Recognition of the cysteine protease YraA by an antibody Fv

The target is YraA, a bacterial cysteine protease, represented here by this sequence: MTNAPSDKPKVLIIIGDASETLDTMYPYYRLQEAGFQPVVAAPEKRLYQMVMHEVKPGWTITKEWEGYTINADVAFSEIKEEEYAGIMFSGGRAPEYIRYDEDLIRVTKHFFEAGKPIASVCHGVEIPAYADCVRGRKMATVPKCKFDLEVCGGTFVNEACVIDGNLVSGRTFHDNGFYVGPWIDLLFKAREEATVAAG

The site brings together a charged loop near the N-terminus, a central stretch where a helix gives way to a loop, and the C-terminal helix with its tail.

The starting Fv has these VH and VL chains: VH: QVQLQQWGAGLLKPSETLSLTCAVYGGSSSGFLWSWIRQPPGKGLEWIGEISTSGSTNYNPSLKSRVTMSVDTSKNQFSLKVSSVTAADTAVYFCARLVPWFGGPAVWGKGTTVTVSS VL: QSVLTQPPSASGTPGQRVSISCSGSSSNIGRRSVWWYQQLPGTAPKLLIFFDDERPSGVPDRFSGSKSGTSASLAISGLRSEDEADYYCAAADDSLDAGVFGTGTKVTVL

A model of the two together, with the target as the first chain:
């Protein structure tokens, strides 16, 4: 189902096969509620199968179930990054293989270099880390990705919401209620700054 | 903080080319769209066109055959040319800046009066 | 002629409510957001309302926008002498692939 065209500011949500359902869908609808247009981006413009991830007490592994499906609105190669107000890196297993996409790297660098609002959760950290965008940055991520962040020069902070300037991060989808709001606040601030006339 | 300053020839004869320049002060030209809008005496606003930092343009269809815009990112400047002017091109010309993902111009120059003599 | 039509004038006394209509079509207001600009005498336009009904910081809440179908409206409640200005609606038009401005409304405070 496609929505009617919207002029509301567009925000990218980065996914691939095996993206985590709650990592993706919660920010998606929160953006709509907040007056933004979520745009799902993936390697190709097609239907993607997401996953549900669970860790039980005492386990060292993540259990995975089939999650919801979602259509990509745009392929990474089609993105004109200046047309987007912000970006969100979903987790799951998708980041481990999409992070190598040259168009995704280009898009990722744009948001970090331009200082635009960025959200990252769970394994989503793997994308900006591979793009060499996390040096000197503070982030939350799922604890098993602490090493991935730190070898690329970032600093792991074990909190539900870590705000580092334009970069807001959470550890897992359990933190959605804590990190997504502050990220949306940055999007509102950017909208406010876009309305500023001289003086 | 961010200001737009405009300049260019204000008095033209019919058939000449209008040429105006707009410069950005207190900020960067990178990552924005730049628009020109004009206002004939006693009349309303008319959008002329816009240009991106990469040089991509979109012009008002009614003016497209006579309009050329350019950008010089090294000088934080963008320019408007309107060829083959007539008295109908007499107007105050405004430059404006907008953020691509926001859509509407929010920062406007003070305007440049252009008069085309008969 | 003009794509977005506004009344040429509107007036009220201080404290009254004044409304300005903006009539468009399905190729503009019917599917695209409406913007409103205030132009004080001798000055450049200033953004007043964006995305149909939102106000930039610094714009008083007595200014409000709304949209229904292919028409939009700007309302000024508690009219003040400093509100005397020209007001323009604006929207993108999909059939022209261009931005369009309304015909403009002069508001006079009596």
């Amino acid at each position: 189902m496609t929505n009617a065209p919207s002029d509301k500011p567009k925000v990218l949500i980065i996914i691939g096969d095996a993206s985590e359902t709650l990592d993706t869908m919660y920010p998606y609808y929160r953006l709509q509620e907040a007056g933004f247009q979520p745009v799902v981006a993936a390697p190709e413009k097609r239907l993607y199968q997401m996953v549900m991830h669970e860790v039980k007490p005492g386990w060292t592994i993540t259990k995975e179930w089939e999650g919801y499906t979602i259509n990509a609105d745009v392929a990474f190669s089609e993105i004109k990054e200046e047309e987007y107000a912000g970006i969100m890196f979903s987790g799951g297993r998708a980041p481990e293989y999409i992070r190598y996409d040259e168009d995704l790297i280009r898009v990722t660098k744009h948001f970090f270099e331009a200082g635009k609002p960025i959200a990252s959760v769970c394994h989503g950290v793997e994308i900006p880390a591979y793009a060499d965008c996390v040096r000197g940055r503070k982030m939350a991520t799922v604890p098993k990705c602490k090493f991935d962040l730190e070898v690329c020069g970032g600093t792991f902070v074990n909190e539900a919401c870590v705000i580092d300037g334009n970069l807001v991060s959470g550890r897992t989808f359990h933190d959605n209620g804590f990190y997504v709001g502050p990220w949306i606040d940055l999007l509102f601030k950017a909208r406010e700054e876009a309305t500023v006339a001289a003086g | 903080q961010v200001q737009l300053q405009q300049w260019g020839a204000g008095l033209l004869k019919p058939s000449e080319t209008l040429s105006l320049t707009c410069a950005v002060y207190g900020g960067s030209s990178s990552g924005f769209l730049w628009s020109w809008i004009r206002q004939p005496p006693g009349k309303g606003l008319e959008w002329i066109g816009e240009i991106s930092t990469s040089g991509s343009t979109n012009y008002n269809p009614s003016l497209k055959s006579r309009v050329t815009m350019s950008v010089d990112t090294s000088k934080n400047q963008f320019s408007l040319k309107v060829s083959s002017v007539t008295a109908a091109d007499t107007a105050v010309y405004f430059c404006a800046r907008l953020v691509p993902w926001f859509g509407g111009p929010a920062v406007w120059g003070k305007g440049t009066t252009v008069t085309v003599s008969s | 002629q003009s794509v977005l039509t506004q009344p040429p004038s509107a007036s009220g006394t201080p404290g009254q409510r004044v409304s300005i209509s903006c009539s468009g079509s399905s190729s503009n207001i019917g599917r695209r957001s409406v913007w409103w600009y205030q132009q004080l005498p001798g000055t450049a336009p200033k953004l007043l309302i964006f995305f149909d009904d939102e106000r930039p910081s610094g714009v008083p809440d007595r200014f409000s926008g709304s949209k229904s179908g292919t028409s939009a409206s700007l309302a000024i409640s508690g009219l003040r002498s400093e509100d005397e200005a020209d007001y323009y609606c604006a929207a993108a038009d999909d059939s022209l692939d261009a931005g369009v401005f309304g015909t403009g409304t002069k508001v006079t405070v009596l």

All structures here are computed, and every binding outcome is judged from those models rather than measured. Residues are numbered sequentially along each chain.

At the start, CDR-H3 lays VH W101 across target P9, E83, Y84, A85, A190 and R191, while VH V99, F102 and A106 follow the C-terminal helix. VL L47, F50 and P56 gather around target T195. Salt bridges join VL R32 to target D7, and VL E54 to target K8 and R191.

The first variant combines VH W101V with VH V107K and is predicted to bind far worse than the start. Valine removes the broad indole ring from position 101, and lysine adds a charge where VH V107 grazes the nonpolar target residues V196, A197 and A198. Either could be harmful, but the variant cannot be placed reliably on the target and the two effects are not separated.

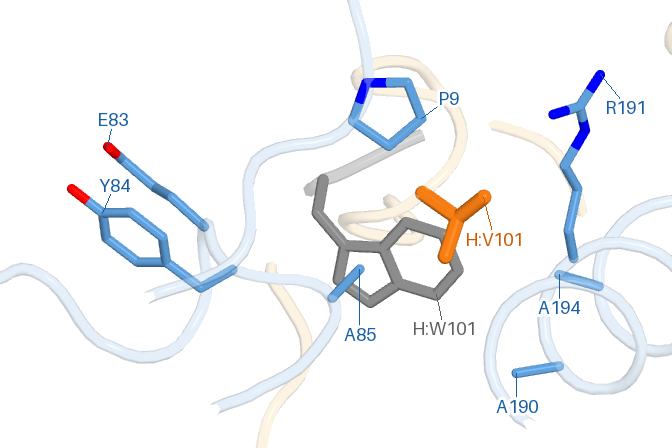
VH W101V beside target P9, E83, Y84, A85 and R191, with the old side chain in gray, the new one in orange and target residues in blue. Only one of the repeated predictions is pictured each time, with dashes for its possible hydrogen bonds; the text follows the consensus of the predictions, so the two can differ.

With VH F102Y and VL R32S, computed binding goes down sharply. VH F102 rests on target R191, A194 and T195, where an added hydroxyl may be hard to accommodate, and serine cannot reproduce the salt bridge from VL R32 to target D7. No dependable pose emerges, and the loss belongs to the pair.

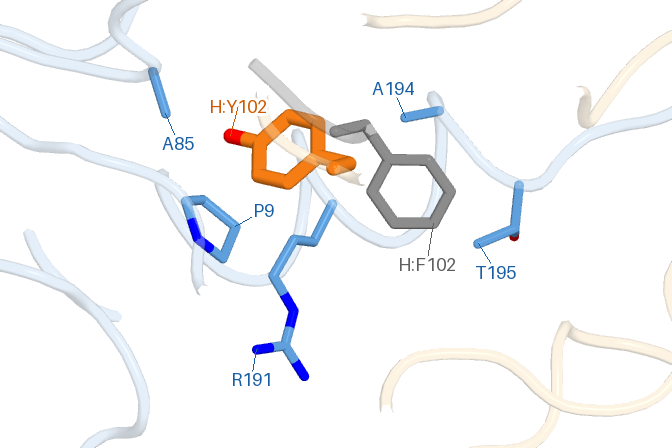
VH F102Y, laid onto the earlier design's pose, near target R191, A194 and T195.

VL E54Y leaves computed binding about the same. This CDR-L2 glutamate gives up its salt bridges to target K8 and R191, and the tyrosine lies against R191 instead. The pose shifts, bringing VL F50 onto target R191 and drawing VH Q3 off target A198. New packing may offset the lost charge pairing. The start remains the current lead.

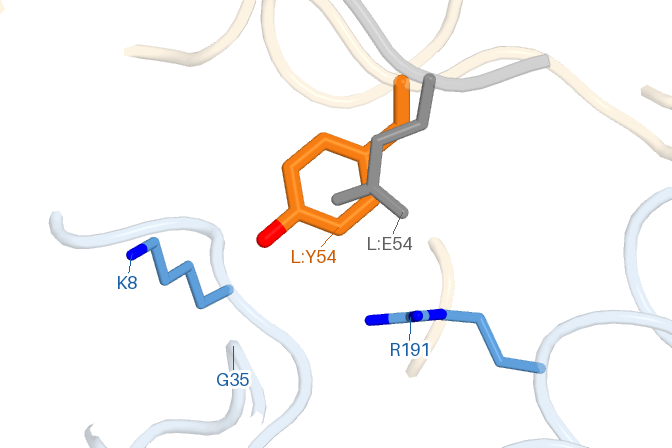
VL E54Y with target K8, G35 and R191.

The variant carrying VH P100V and VL P56L is predicted to bind much worse. VH P100 only brushes target E82 and E83, whereas VL P56 sits against target T195. Proline restricts the backbone, so these residues may help shape their loops, but the new pose is too uncertain to show what changes.

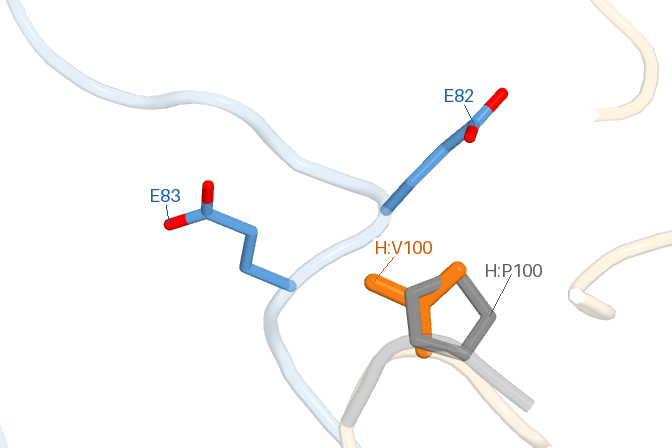
VH P100V next to target E82 and E83.

On introducing VL A92P in CDR-L3, computed binding goes up. The alanine has no consistent target contact, and the proline just reaches target D7. Elsewhere, packing is lost between VH Q3 and target A198 and between VL R32 and target D7. These contacts do not explain the gain, though a stiffer loop might. This variant becomes the current lead.

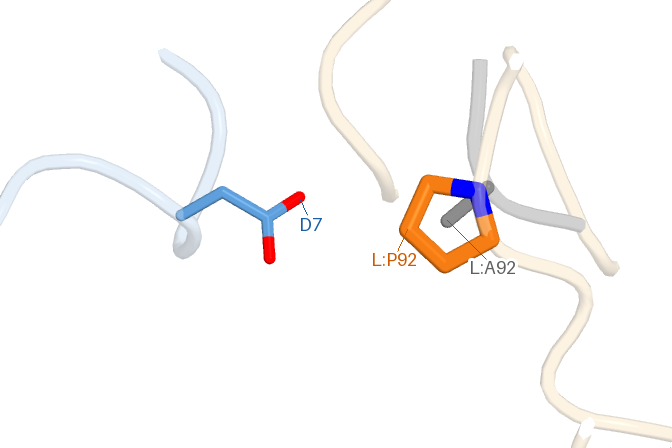
VL A92P near target D7.

Adding VH V107W and VL F51Y gives a variant predicted to bind better. In the current lead VH V107 meets target A197, and the larger tryptophan covers A198 as well. The tyrosine at VL 51 retains the phenylalanine's contacts with target D7, K8 and P9. Wider coverage of the tail and a polar hydroxyl near a charged loop could each contribute. Both mutations are carried forward.

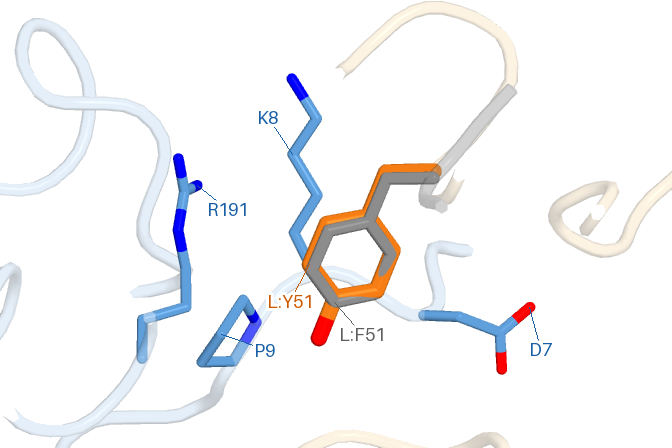
VL F51Y among target D7, K8, P9 and R191.

The reversal VH W107V makes little difference to computed binding. Contact with target A197 and A198 gives way to a glancing touch on target V196. The larger ring thus appears dispensable when VL Y51 is present. The current lead keeps VH W107.

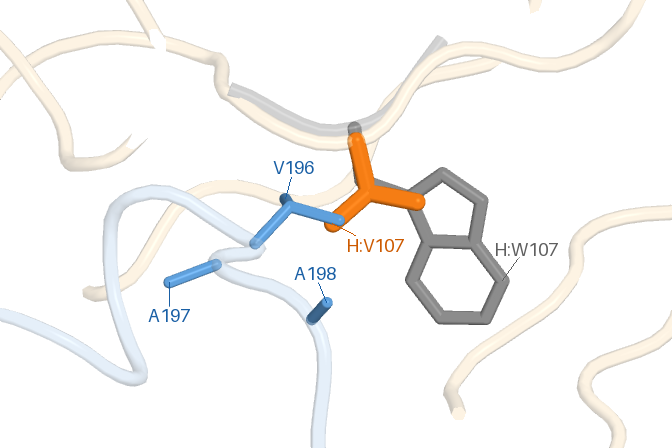
VH W107V alongside target V196, A197 and A198.

With VH P105R in CDR-H3, computed binding goes up. Neither residue makes a persistent contact with the target, but VL W35 now settles against target D7, and VL Y51 forms a hydrogen bond to that residue's backbone. The benefit is presumably indirect, perhaps through a change in loop shape that adjusts how VL meets the target. The mutation joins the current lead.

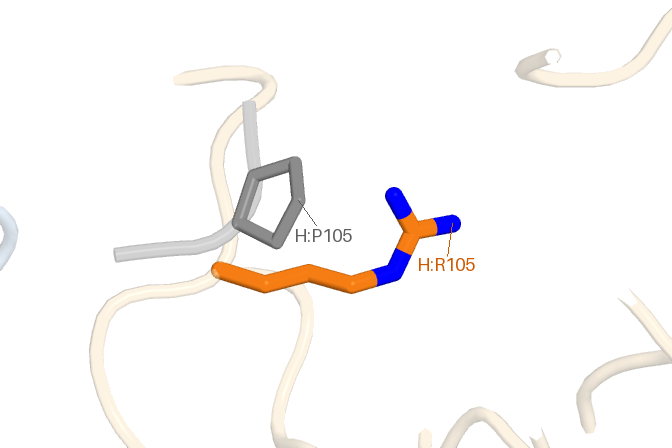
VH P105R, with no target residue close enough to be drawn.

VH W101V, now made alone, is predicted to bind far worse. The tryptophan spans target P9, E83, Y84, A85, A190, R191 and A194, tying together all three segments of the site. With valine, no reliable pose is found. A short branched side chain, although hydrophobic, probably cannot reach across this surface.

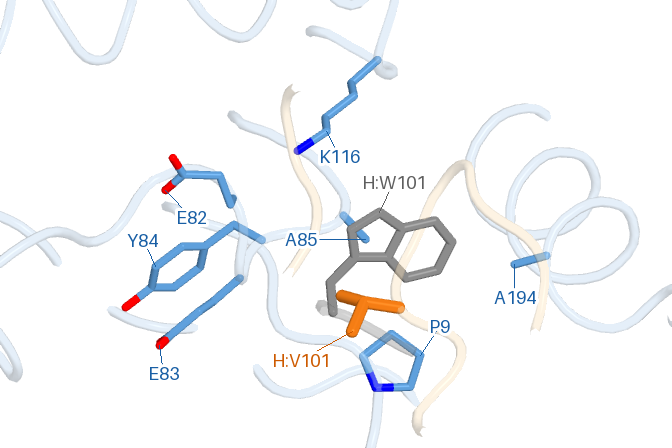
VH W101V amid target P9, E83, Y84, A85, K116 and A194.

Computed binding holds roughly steady with VL R31K. The backbone hydrogen bond between VL R31 and target S6 is replaced by a faint contact with target P5. VL Y51 also loses its hydrogen bond to target D7, while VH P100 gains packing on target E83. The lost bonds seem either minor or compensated, and the current lead retains arginine.

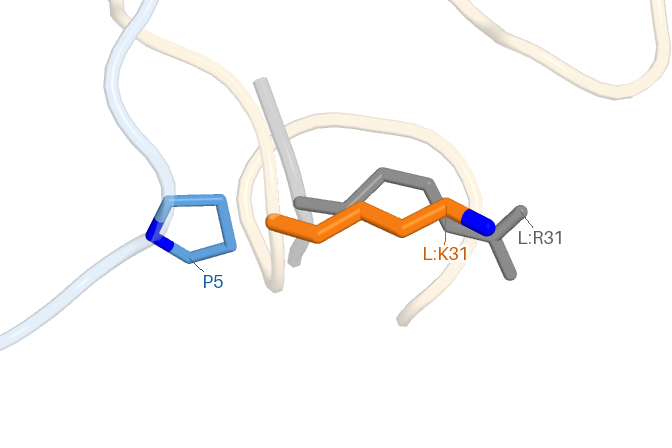
VL R31K beside target P5.

The reversal VL Y51F is predicted to bind about as well as the current lead. Phenylalanine stays against target D7 and P9 but loses the contact with target K8 and the hydrogen bond to the D7 backbone, suggesting that the hydroxyl is optional. Since neither VL F51Y nor VH V107W is missed when undone singly, their joint gain cannot be assigned to either. Tyrosine stays.

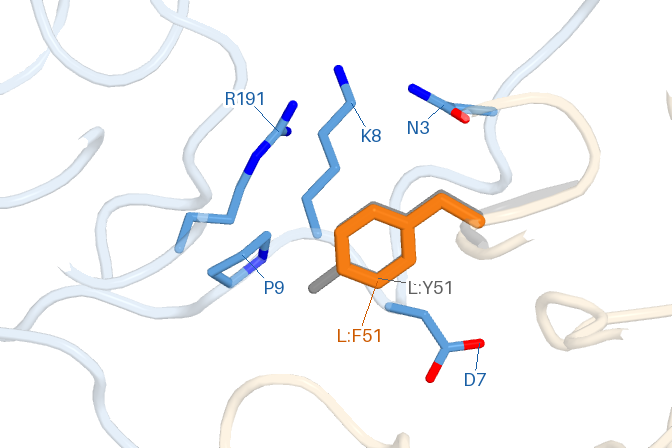
VL Y51F with target N3, D7, K8, P9 and R191.

VH W101Y sends computed binding steeply down. Tyrosine keeps the contacts with target E83, Y84 and A85 and adds target K116, but lets go of target P9, A190, R191 and A194. An aromatic ring alone therefore seems insufficient. As the valine variant also suggests, the breadth of the indole is probably what links the central stretch to the two terminal segments.

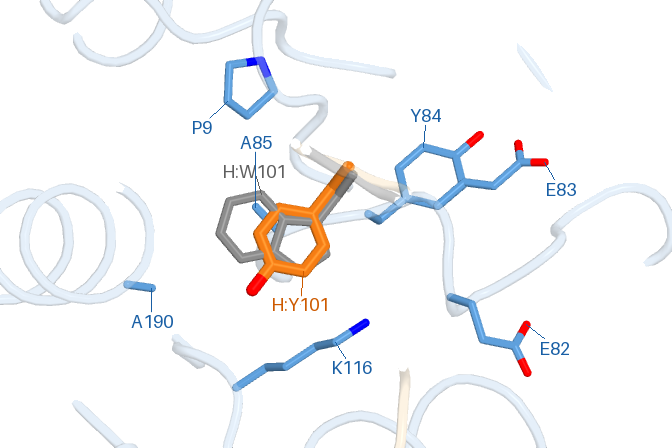
VH W101Y among target P9, E83, Y84, A85, K116 and A190.

The neighboring mutation VH F102N gives a variant predicted to bind much worse. Phenylalanine lies on target A194 and T195, whose methyl groups suit a nonpolar ring. The smaller, polar asparagine probably covers this helix face poorly, although there is no trustworthy pose in which to check.

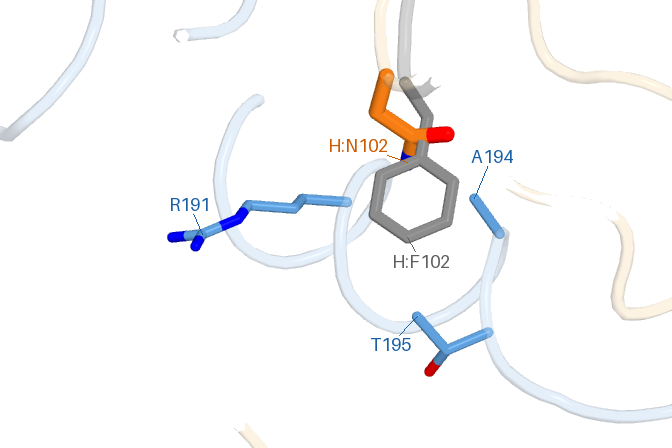
VH F102N by target R191, A194 and T195.

When VH R97E is paired with VL S33D, computed binding goes down by a wide margin. VL S33 fits against target D7 and shares a backbone hydrogen bond with it, whereas aspartate brings two negative charges together. Glutamate at VH 97 loses the arginine's light contact with target E193 and A194. The pose moves, separating VH V99 from target A194 and breaking the hydrogen bonds of VL R31 and Y51 to target S6 and D7, respectively. Repulsion is a plausible cause, but each mutation's share is unknown.

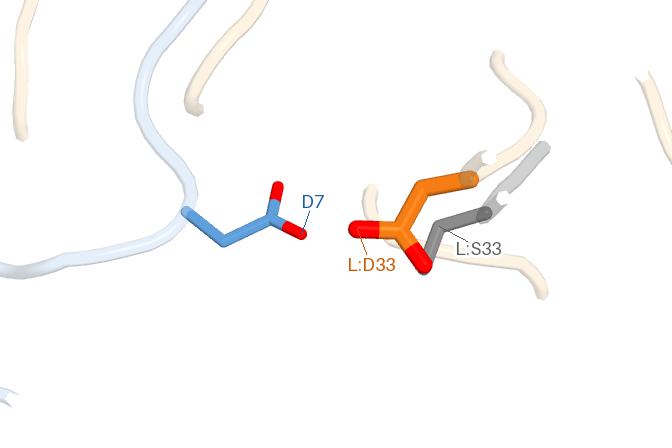
VL S33D beside target D7, with the old binder laid onto the new pose.

The single mutation VH R97N yields a variant predicted to bind worse. Arginine only skims target E193 and A194, and asparagine holds no regular contact. The hydrogen bond between VL R31 and target S6 also disappears. Arginine may provide attraction toward target E193 or support the base of CDR-H3, and either role would fit the glutamate variant too.

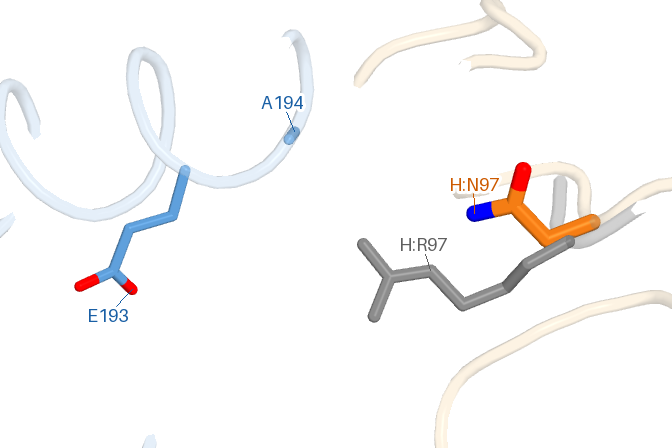
VH R97N near target E193 and A194.

The best design overall carries VH P105R, VH V107W, VL F51Y and VL A92P. It is predicted to bind far better than the start, and its interface is modelled with confidence.

Its sequences are: VH: QVQLQQWGAGLLKPSETLSLTCAVYGGSSSGFLWSWIRQPPGKGLEWIGEISTSGSTNYNPSLKSRVTMSVDTSKNQFSLKVSSVTAADTAVYFCARLVPWFGGRAWWGKGTTVTVSS VL: QSVLTQPPSASGTPGQRVSISCSGSSSNIGRRSVWWYQQLPGTAPKLLIFYDDERPSGVPDRFSGSKSGTSASLAISGLRSEDEADYYCAAPDDSLDAGVFGTGTKVTVL

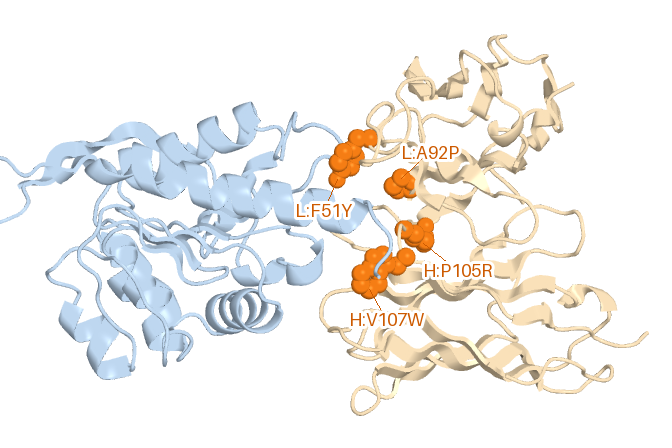
The whole final complex, with the target in pale blue, the binder in pale orange and side chains that differ from the start as orange spheres.

Against YraA, the predictions favor a CDR-H3 with tryptophan at VH 101 to bridge the three segments of the site, phenylalanine at VH 102 to cover target A194 and T195, and arginine at VH 97 near target E193. The favored models also surround target T195 with nonpolar VL L47, F50 and P56, and meet target D7 with a positive VL R32, a small neutral VL S33 and an aromatic ring at VL 51, although these features are not tested in isolation. Proline at VL 92 and arginine at VH 105 raise computed binding, apparently indirectly.

There is latitude for valine or tryptophan at VH 107, arginine or lysine at VL 31, phenylalanine or tyrosine at VL 51 and, at least in the starting design, glutamate or tyrosine at VL 54. The predictions argue against shrinking VH 101, making VH 102 small and polar, or removing the arginine at VH 97, and, more tentatively, against placing acidic side chains near target D7 and E193.